Editing a minibinder against a Croceimicrobium monooxygenase

A tyrosine on a beta strand, with its broad ring and polar tip, is the landmark of this site on an antibiotic biosynthesis monooxygenase from Croceimicrobium. The binder is a helical protein of 79 residues. All structures here are predicted, and the outcomes are calculated from them rather than measured.

Target, possibly one domain of the protein: MITHWKGDPPTAPYYAVIFISQKSEQLDGYAEADAEMMSEAQKQEGYLGYSSSGEPKQGIFISYWKDQESIQKWRAHSGHIQAKQNGKQSWYNYYHSIIAKVERSVIHGEWLEGIQ

Starting binder: SEEEIERLKREILRLIRIYQRRGRLSEEEKQRFRQYLEEAARLIGAEDIRRQARNASPNDQVKLAGVLAGAYADRKARQ

A model of the two together, with the target as the first chain:
């Protein structure tokens, strides 16, 4: 897992949208919608980056945003992407969506992949 | 070339579907996923994505594939 910033790591405050989920057995259209959402997020004003961790069936995805207005616009846009695949209610057995304001952030060291 | 990039995108999406349905990839499938993603990033000129993909887990590679698709679409729109 690694954080991918669109540019330099932002200075707080900023916002995090945290999505904790477990997928169902009904994943038709998920791969396509996820790829389109990731692709479109890069284009959104106020998008700062993401962090992702977990296995393919469950995990945590975090997107980072400049302000709440950017989040609101993104939710509308991504809602349309997901509706094209008729998928959100079908894809998840469980999800927990959180919007949090990041008041402080510290980055130390480099993330080393492959340490297992 | 555009044709090669489109082929790699199809192969990457196929592996993503397998990964998401099965819950894992075999070691051979992981190697192919990394190779396809690195080659696509090279052809698109997205060196940061190429470097990140080299050491990324399959879950991270799925997300990087989406980021790469966005970078490619932006490049095509400028042509």
């Amino acid at each position: 897992m690694i954080t991918h910033w669109k540019g330099d790591p932002p200075t707080a405050p900023y916002y995090a949208v945290i999505f904790i989920s477990q997928k169902s057995e009904q994943l038709d259209g998920y791969a396509e919608a996820d790829a389109e959402m990731m692709s479109e997020a890069q284009k959104q004003e106020g998008y700062l980056g993401y962090s992702s961790s977990g296995e393919p069936k469950q995990g945590i995805f975090i997107s980072y945003w400049k302000d709440q207005e950017s989040i609101q616009k993104w939710r509308a846009h991504s809602g349309h992407i997901q509706a094209k695949q008729n998928g959100k209610q079908s894809w998840y057995n469980y999800y927990h969506s959180i919007i949090a304001k990041v008041e402080r952030s510290v980055i130390h060291g480099e993330w080393l992949e492959g340490i297992q | 070339s555009e044709e090669e990039i489109e082929r790699l995108k199809r192969e990457i999406l196929r592996l993503i579907r397998i990964y998401q349905r099965r819950g894992r990839l075999s070691e051979e499938e992981k190697q192919r996923f990394r190779q396809y993603l690195e080659e696509a990033a090279r052809l698109i000129g997205a060196e940061d994505i190429r470097r990140q993909a080299r050491n990324a887990s399959p879950n991270d590679q799925v997300k990087l594939a989406g980021v790469l698709a966005g970078a490619y679409a932006d490049r095509k729109a400028r042509q």

That tyrosine is the target's Y50, and the binder's helix 4 lays K63 and V67 against it. K63 also forms a salt bridge with target D34, while helix 1 meets target Y30, A31 and E32. Every edit below is to the binder, and each variant is compared with the working design, the best so far.

Y19->A, in helix 1, is computed to be unfavorable. The tyrosine rests against target P56, and with alanine the binder has no reliable placement. Aromatic rings stack well on proline, and a methyl group probably cannot supply that surface.

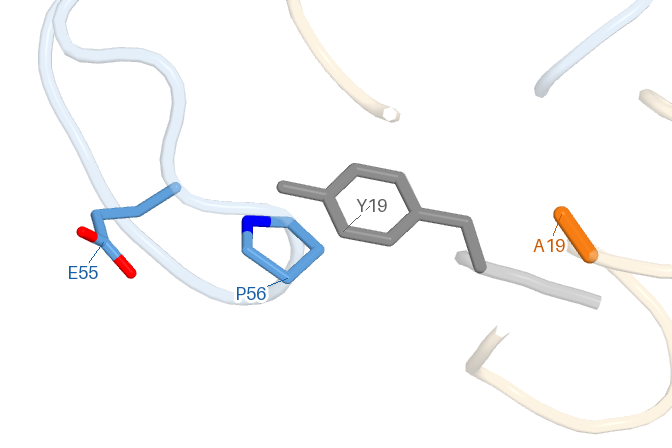
Y19->A beside target E55 and P56, with the old side chain gray, the new one orange and target residues blue. The close-ups each come from a single predicted structure, whose polar contacts are dashed; the description keeps to bonds found in a majority of the models.

Y19->D is also computed to be unfavorable, leaving the binding mode uncertain. Aspartate gives up the same ring, so lost packing could explain both results.

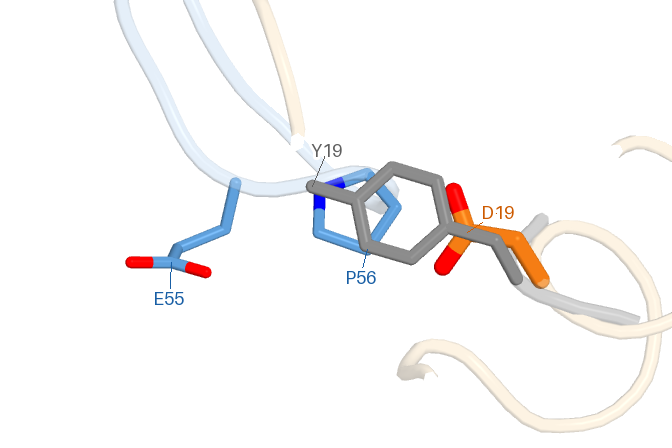
Y19->D near target E55 and P56, overlaid on the earlier pose.

For D60->W, in helix 4, the computed effect is unfavorable. The aspartate touches target M1 and hydrogen-bonds to its backbone. Tryptophan has no carboxylate and needs much more room, which may be why no clear arrangement emerges.

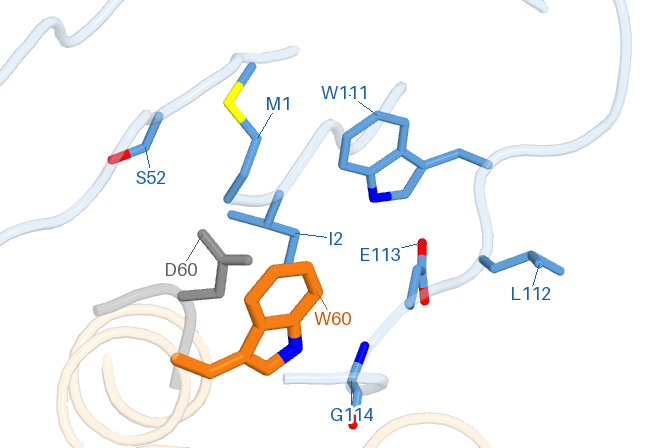
D60->W with target M1, I2, S52 and E113.

A56->K/D60->A/L64->K is computed to be strongly unfavorable. Binder A56, in a loop, has no lasting target contact, D60 holds target M1, and L64 grazes target Y50. The variant removes a hydrogen-bonding group and adds two positive charges, and it docks unconvincingly. No one edit can be blamed.

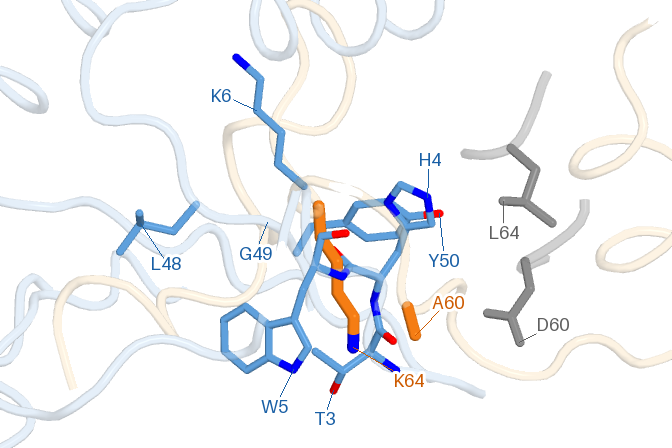
L64->K and D60->A near target H4, W5 and Y50, overlaid on the earlier pose.

R21->V/N59->Y/K63->S comes out as unfavorable in the computation, with no dependable complex. Binder R21 in helix 1 and N59 in helix 4 only brush the target, whereas K63 pairs with target D34 and lies against M38, Y50 and F61. Serine has neither the charge nor the reach for that, making it a suspect, though it is not tested alone.

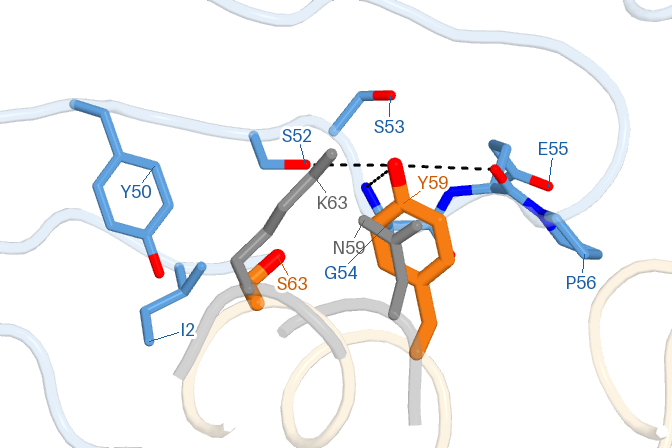
K63->S and N59->Y with target Y50, S52, E55 and P56.

L64->N is computed to be unfavorable, and the binder's position becomes uncertain. The leucine's faint contact with target Y50 explains little. Both replacements tried here are polar, so a nonpolar side chain may be needed to support helix 4 or its seating.

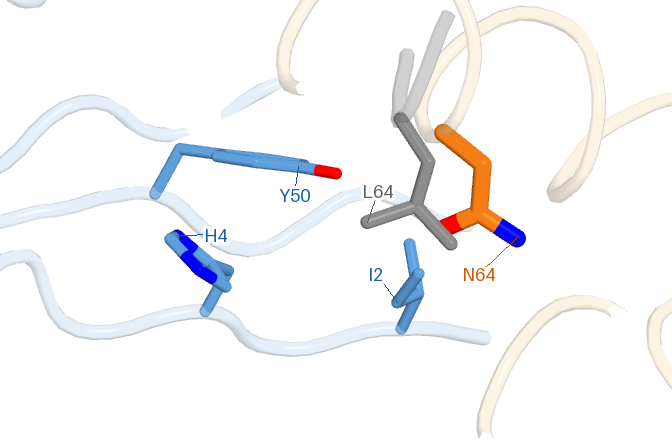
L64->N beside target I2, H4 and Y50.

D48->N, in helix 3, is computed to be strongly favorable. The aspartate has no stable target contact, but the asparagine hydrogen-bonds to target H4. A neutral amide can donate or accept a hydrogen bond and is easier to shield from water than a carboxylate, which may suit this histidine.

The interface shifts too. Binder I16 gains contact with target A31 and E32, and L13 with E32. Binder Y19 leaves target P56, Q20 stops packing against Y30, and D60 loses its bond to M1, so the benefit may involve the whole reseating. This becomes the working design.

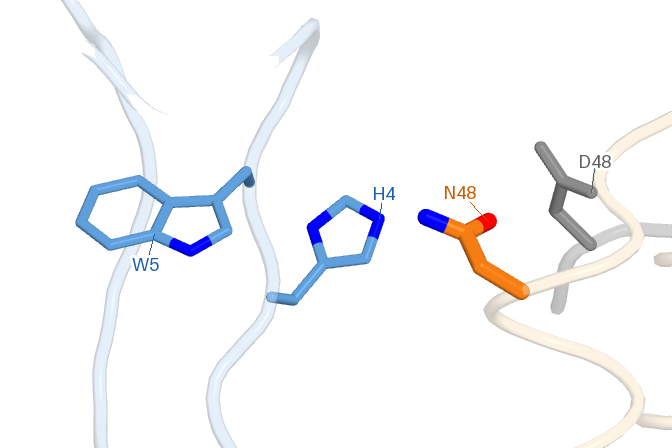
D48->N next to target H4 and W5.

R50->A, also in helix 3, is computed to be strongly unfavorable and gives no trustworthy docking. The arginine has no persistent target contact, so the interface offers no explanation. It may help stabilize the binder itself.

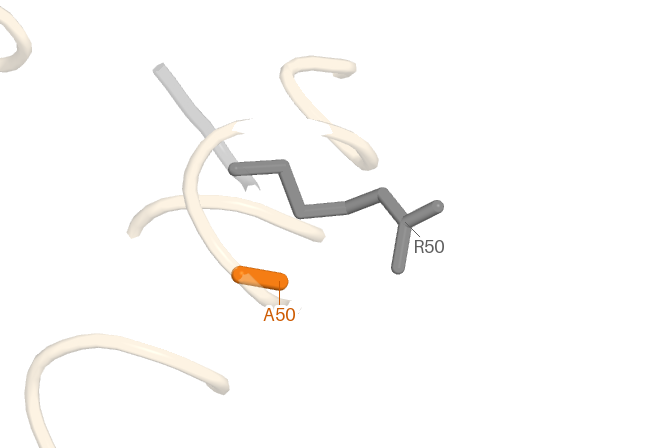
R50->A, with no target residue close enough to draw.

The computed effect of I44->L, in helix 2, is strongly unfavorable. Neither side chain keeps contact with the target. Moving the branch point could disturb packing between the binder's helices, but that is a guess.

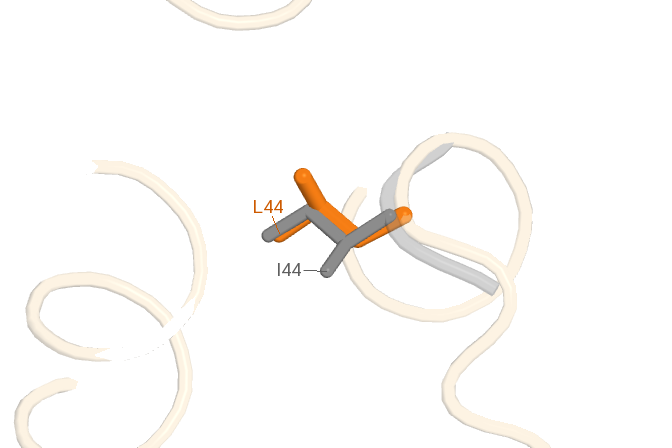
I44->L, with no target residue within drawing range.

N59->H is computed to be about neutral. In the working design the asparagine hydrogen-bonds to the backbone of target E55, while histidine lies against target G54, E55 and P56. Elsewhere, binder R51 gains a salt bridge with target E110, and V67 loses contact with Q42. The gains and losses seem to cancel, and N59 stays.

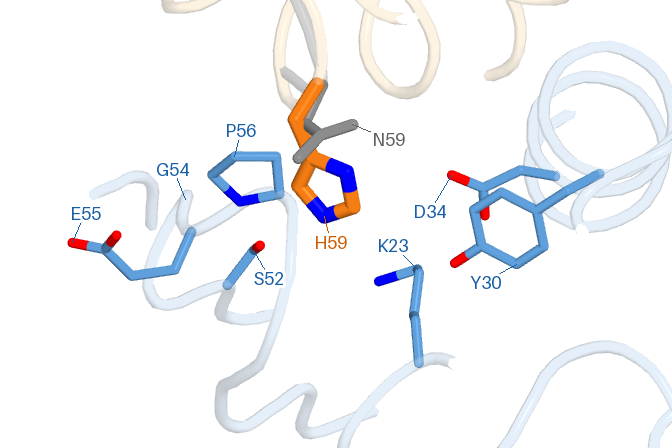
N59->H with target G54, E55 and P56.

R17->D/N48->Y/A69->L is computed to be strongly unfavorable, and the model cannot place the binder with confidence. Binder R17 has a salt bridge with target E32, which an aspartate would tend to repel. Bulkier residues also replace N48, the partner of target H4, and A69, which skims target S39. Any of these could contribute.

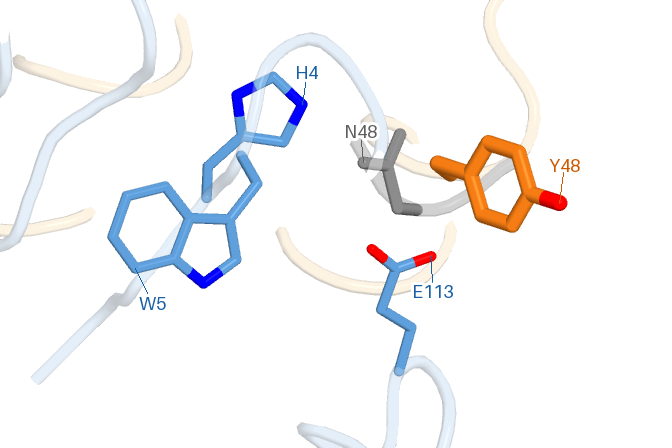
N48->Y near target H4, W5 and E113.

With Q20->E/N48->D/D60->E, the computed result is unfavorable. Binder Q20 hydrogen-bonds to the backbone of target Y30, A31 and E32 and to the E32 side chain. Glutamate bonds to the G29 and E32 backbone but brings a negative charge close to E32. Binder E60 keeps the contact D60 now has with target I2, touches G54 and bonds to the M1 backbone.

Notably, binder D48 bonds to target H4 here, so that bond alone cannot explain asparagine's earlier advantage. Added negative charge against an acidic target is a plausible cost, although the edits are not separated.

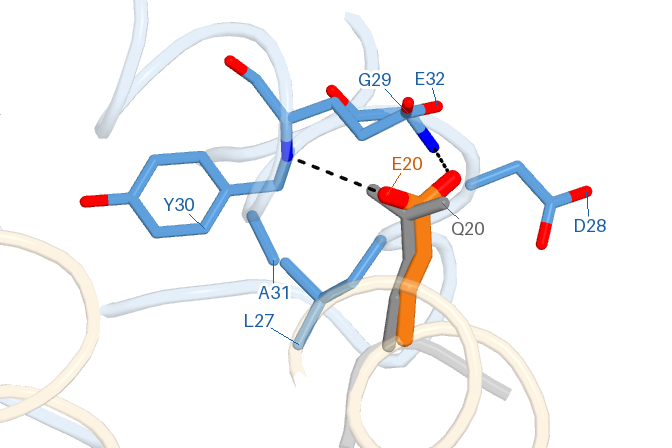
Q20->E beside target G29, Y30, A31 and E32.

Q52->T/V62->L/G66->H is computed to be strongly unfavorable, with no settled binding mode. Binder Q52, in helix 3, touches target I2 and bonds to the T3 backbone, which threonine may be too short to reach. In helix 4, V62 sits against target A31 and A35, and G66 makes a backbone-to-backbone hydrogen bond with S39. Larger side chains could prevent such a close approach.

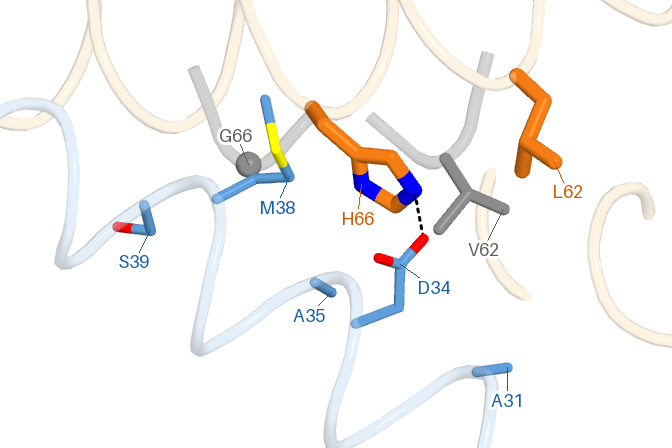
G66->H and V62->L facing target A31, A35, M38 and S39.

I49->L/G66->R/A69->S is likewise computed to be strongly unfavorable and has no reliable placement. It reshapes the helix 3 side chain that rests on target H4 and changes two small binder residues near target S39. Both variants that enlarge G66 fare badly, which suggests crowding, but each carries other edits.

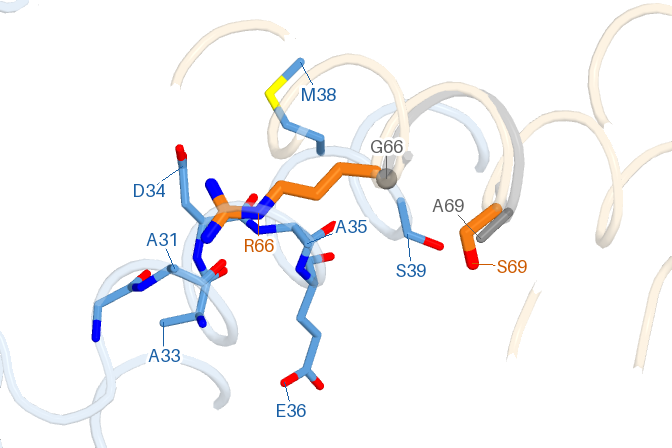
G66->R and A69->S near target A35, M38 and S39, overlaid on the earlier pose.

For Q20->R/Q52->I/V67->H, the computation is strongly unfavorable and the docking is doubtful. Arginine could in principle pair with target E32, but may fit poorly where glutamine meets the backbone. Isoleucine cannot make the hydrogen bond to target T3, and histidine puts a polar ring where valine touches target M38, Q42 and Y50. Their separate effects are unknown.

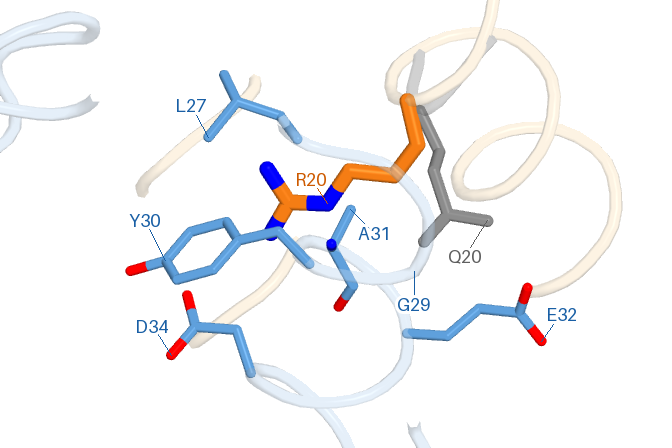
Q20->R near target G29, A31 and E32, overlaid on the earlier pose.

Q20->S/S57->N/D74->E is computed to be favorable. Serine makes fewer contacts than glutamine, but bonds to the backbone of target G29 and to E32 without adding charge. In the binder's loop, N57 keeps the bond that S57 made to the target's G54 backbone. In helix 4, D74 only grazes target K6, Q42 and K43, whereas the longer glutamate forms a salt bridge with K6 and lies against K43.

That extra reach is an appealing explanation, though no variant isolates it. The gain comes despite binder R17 losing its salt bridge with target E32, L13 leaving E32 and V67 leaving Q42. All three edits enter the working design.

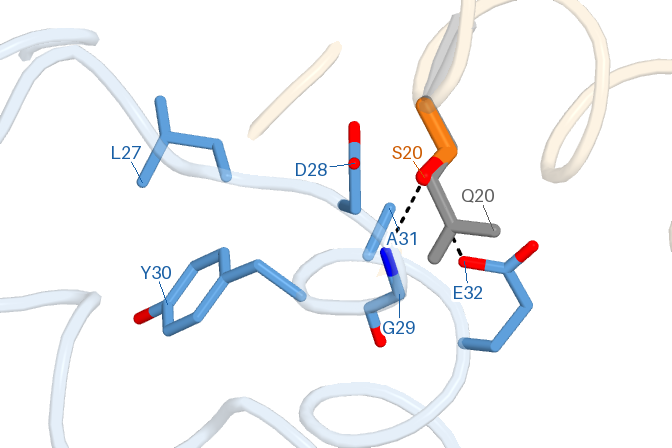
Q20->S beside target G29, A31 and E32.

Q35->E, in helix 2, is computed to be essentially neutral. Neither residue holds a target contact, so the new charge probably has little to act on. The edit is not kept.

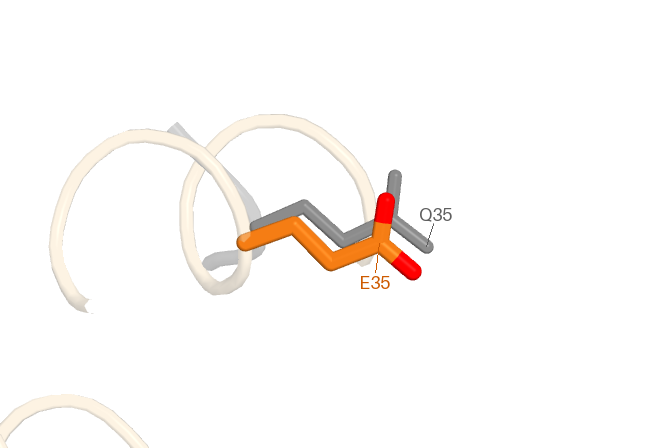
Q35->E, with no target residue near enough to show.

The best design overall carries Q20->S/D48->N/S57->N/D74->E. It is computed to be much more favorable than the start, and its interface is predicted with confidence.

Final binder: SEEEIERLKREILRLIRIYSRRGRLSEEEKQRFRQYLEEAARLIGAENIRRQARNANPNDQVKLAGVLAGAYAERKARQ

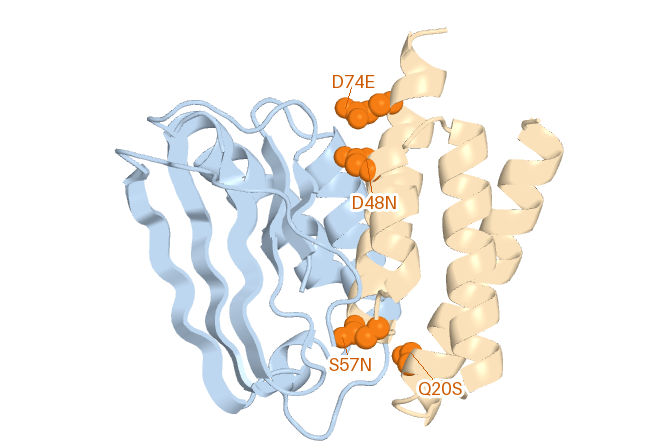
The final complex, with the target pale blue, the binder pale orange and side chains that differ from the start as orange spheres.

The predictions favor a binder whose helix 4 fits closely against the target. Binder K63 offers a long chain to target M38, Y50 and F61 and a positive tip to D34. Compact valines at 62 and 67 provide nonpolar packing, glycines at 66 and 70 let the backbone approach target S39, and L64 joins D60 against target I2. The clearest single-edit gain is a neutral amide at binder position 48, facing target H4, with I49 beside it and Q52 reaching the target's T3 backbone.

Around the edges, the favored design has binder I16 against target A31 and E32, a small uncharged polar residue at 20, asparagines at 57 and 59 for the backbone of target G54 and E55, and a glutamate at 74 that reaches target K6. With the caveat that much of the evidence comes from combined edits, the models argue against acids facing target E32, bulk at binder positions 60 and 66, shortening K63 and polar replacements at 64. They also favor leaving binder I44 and R50 alone, even though neither holds on to the target.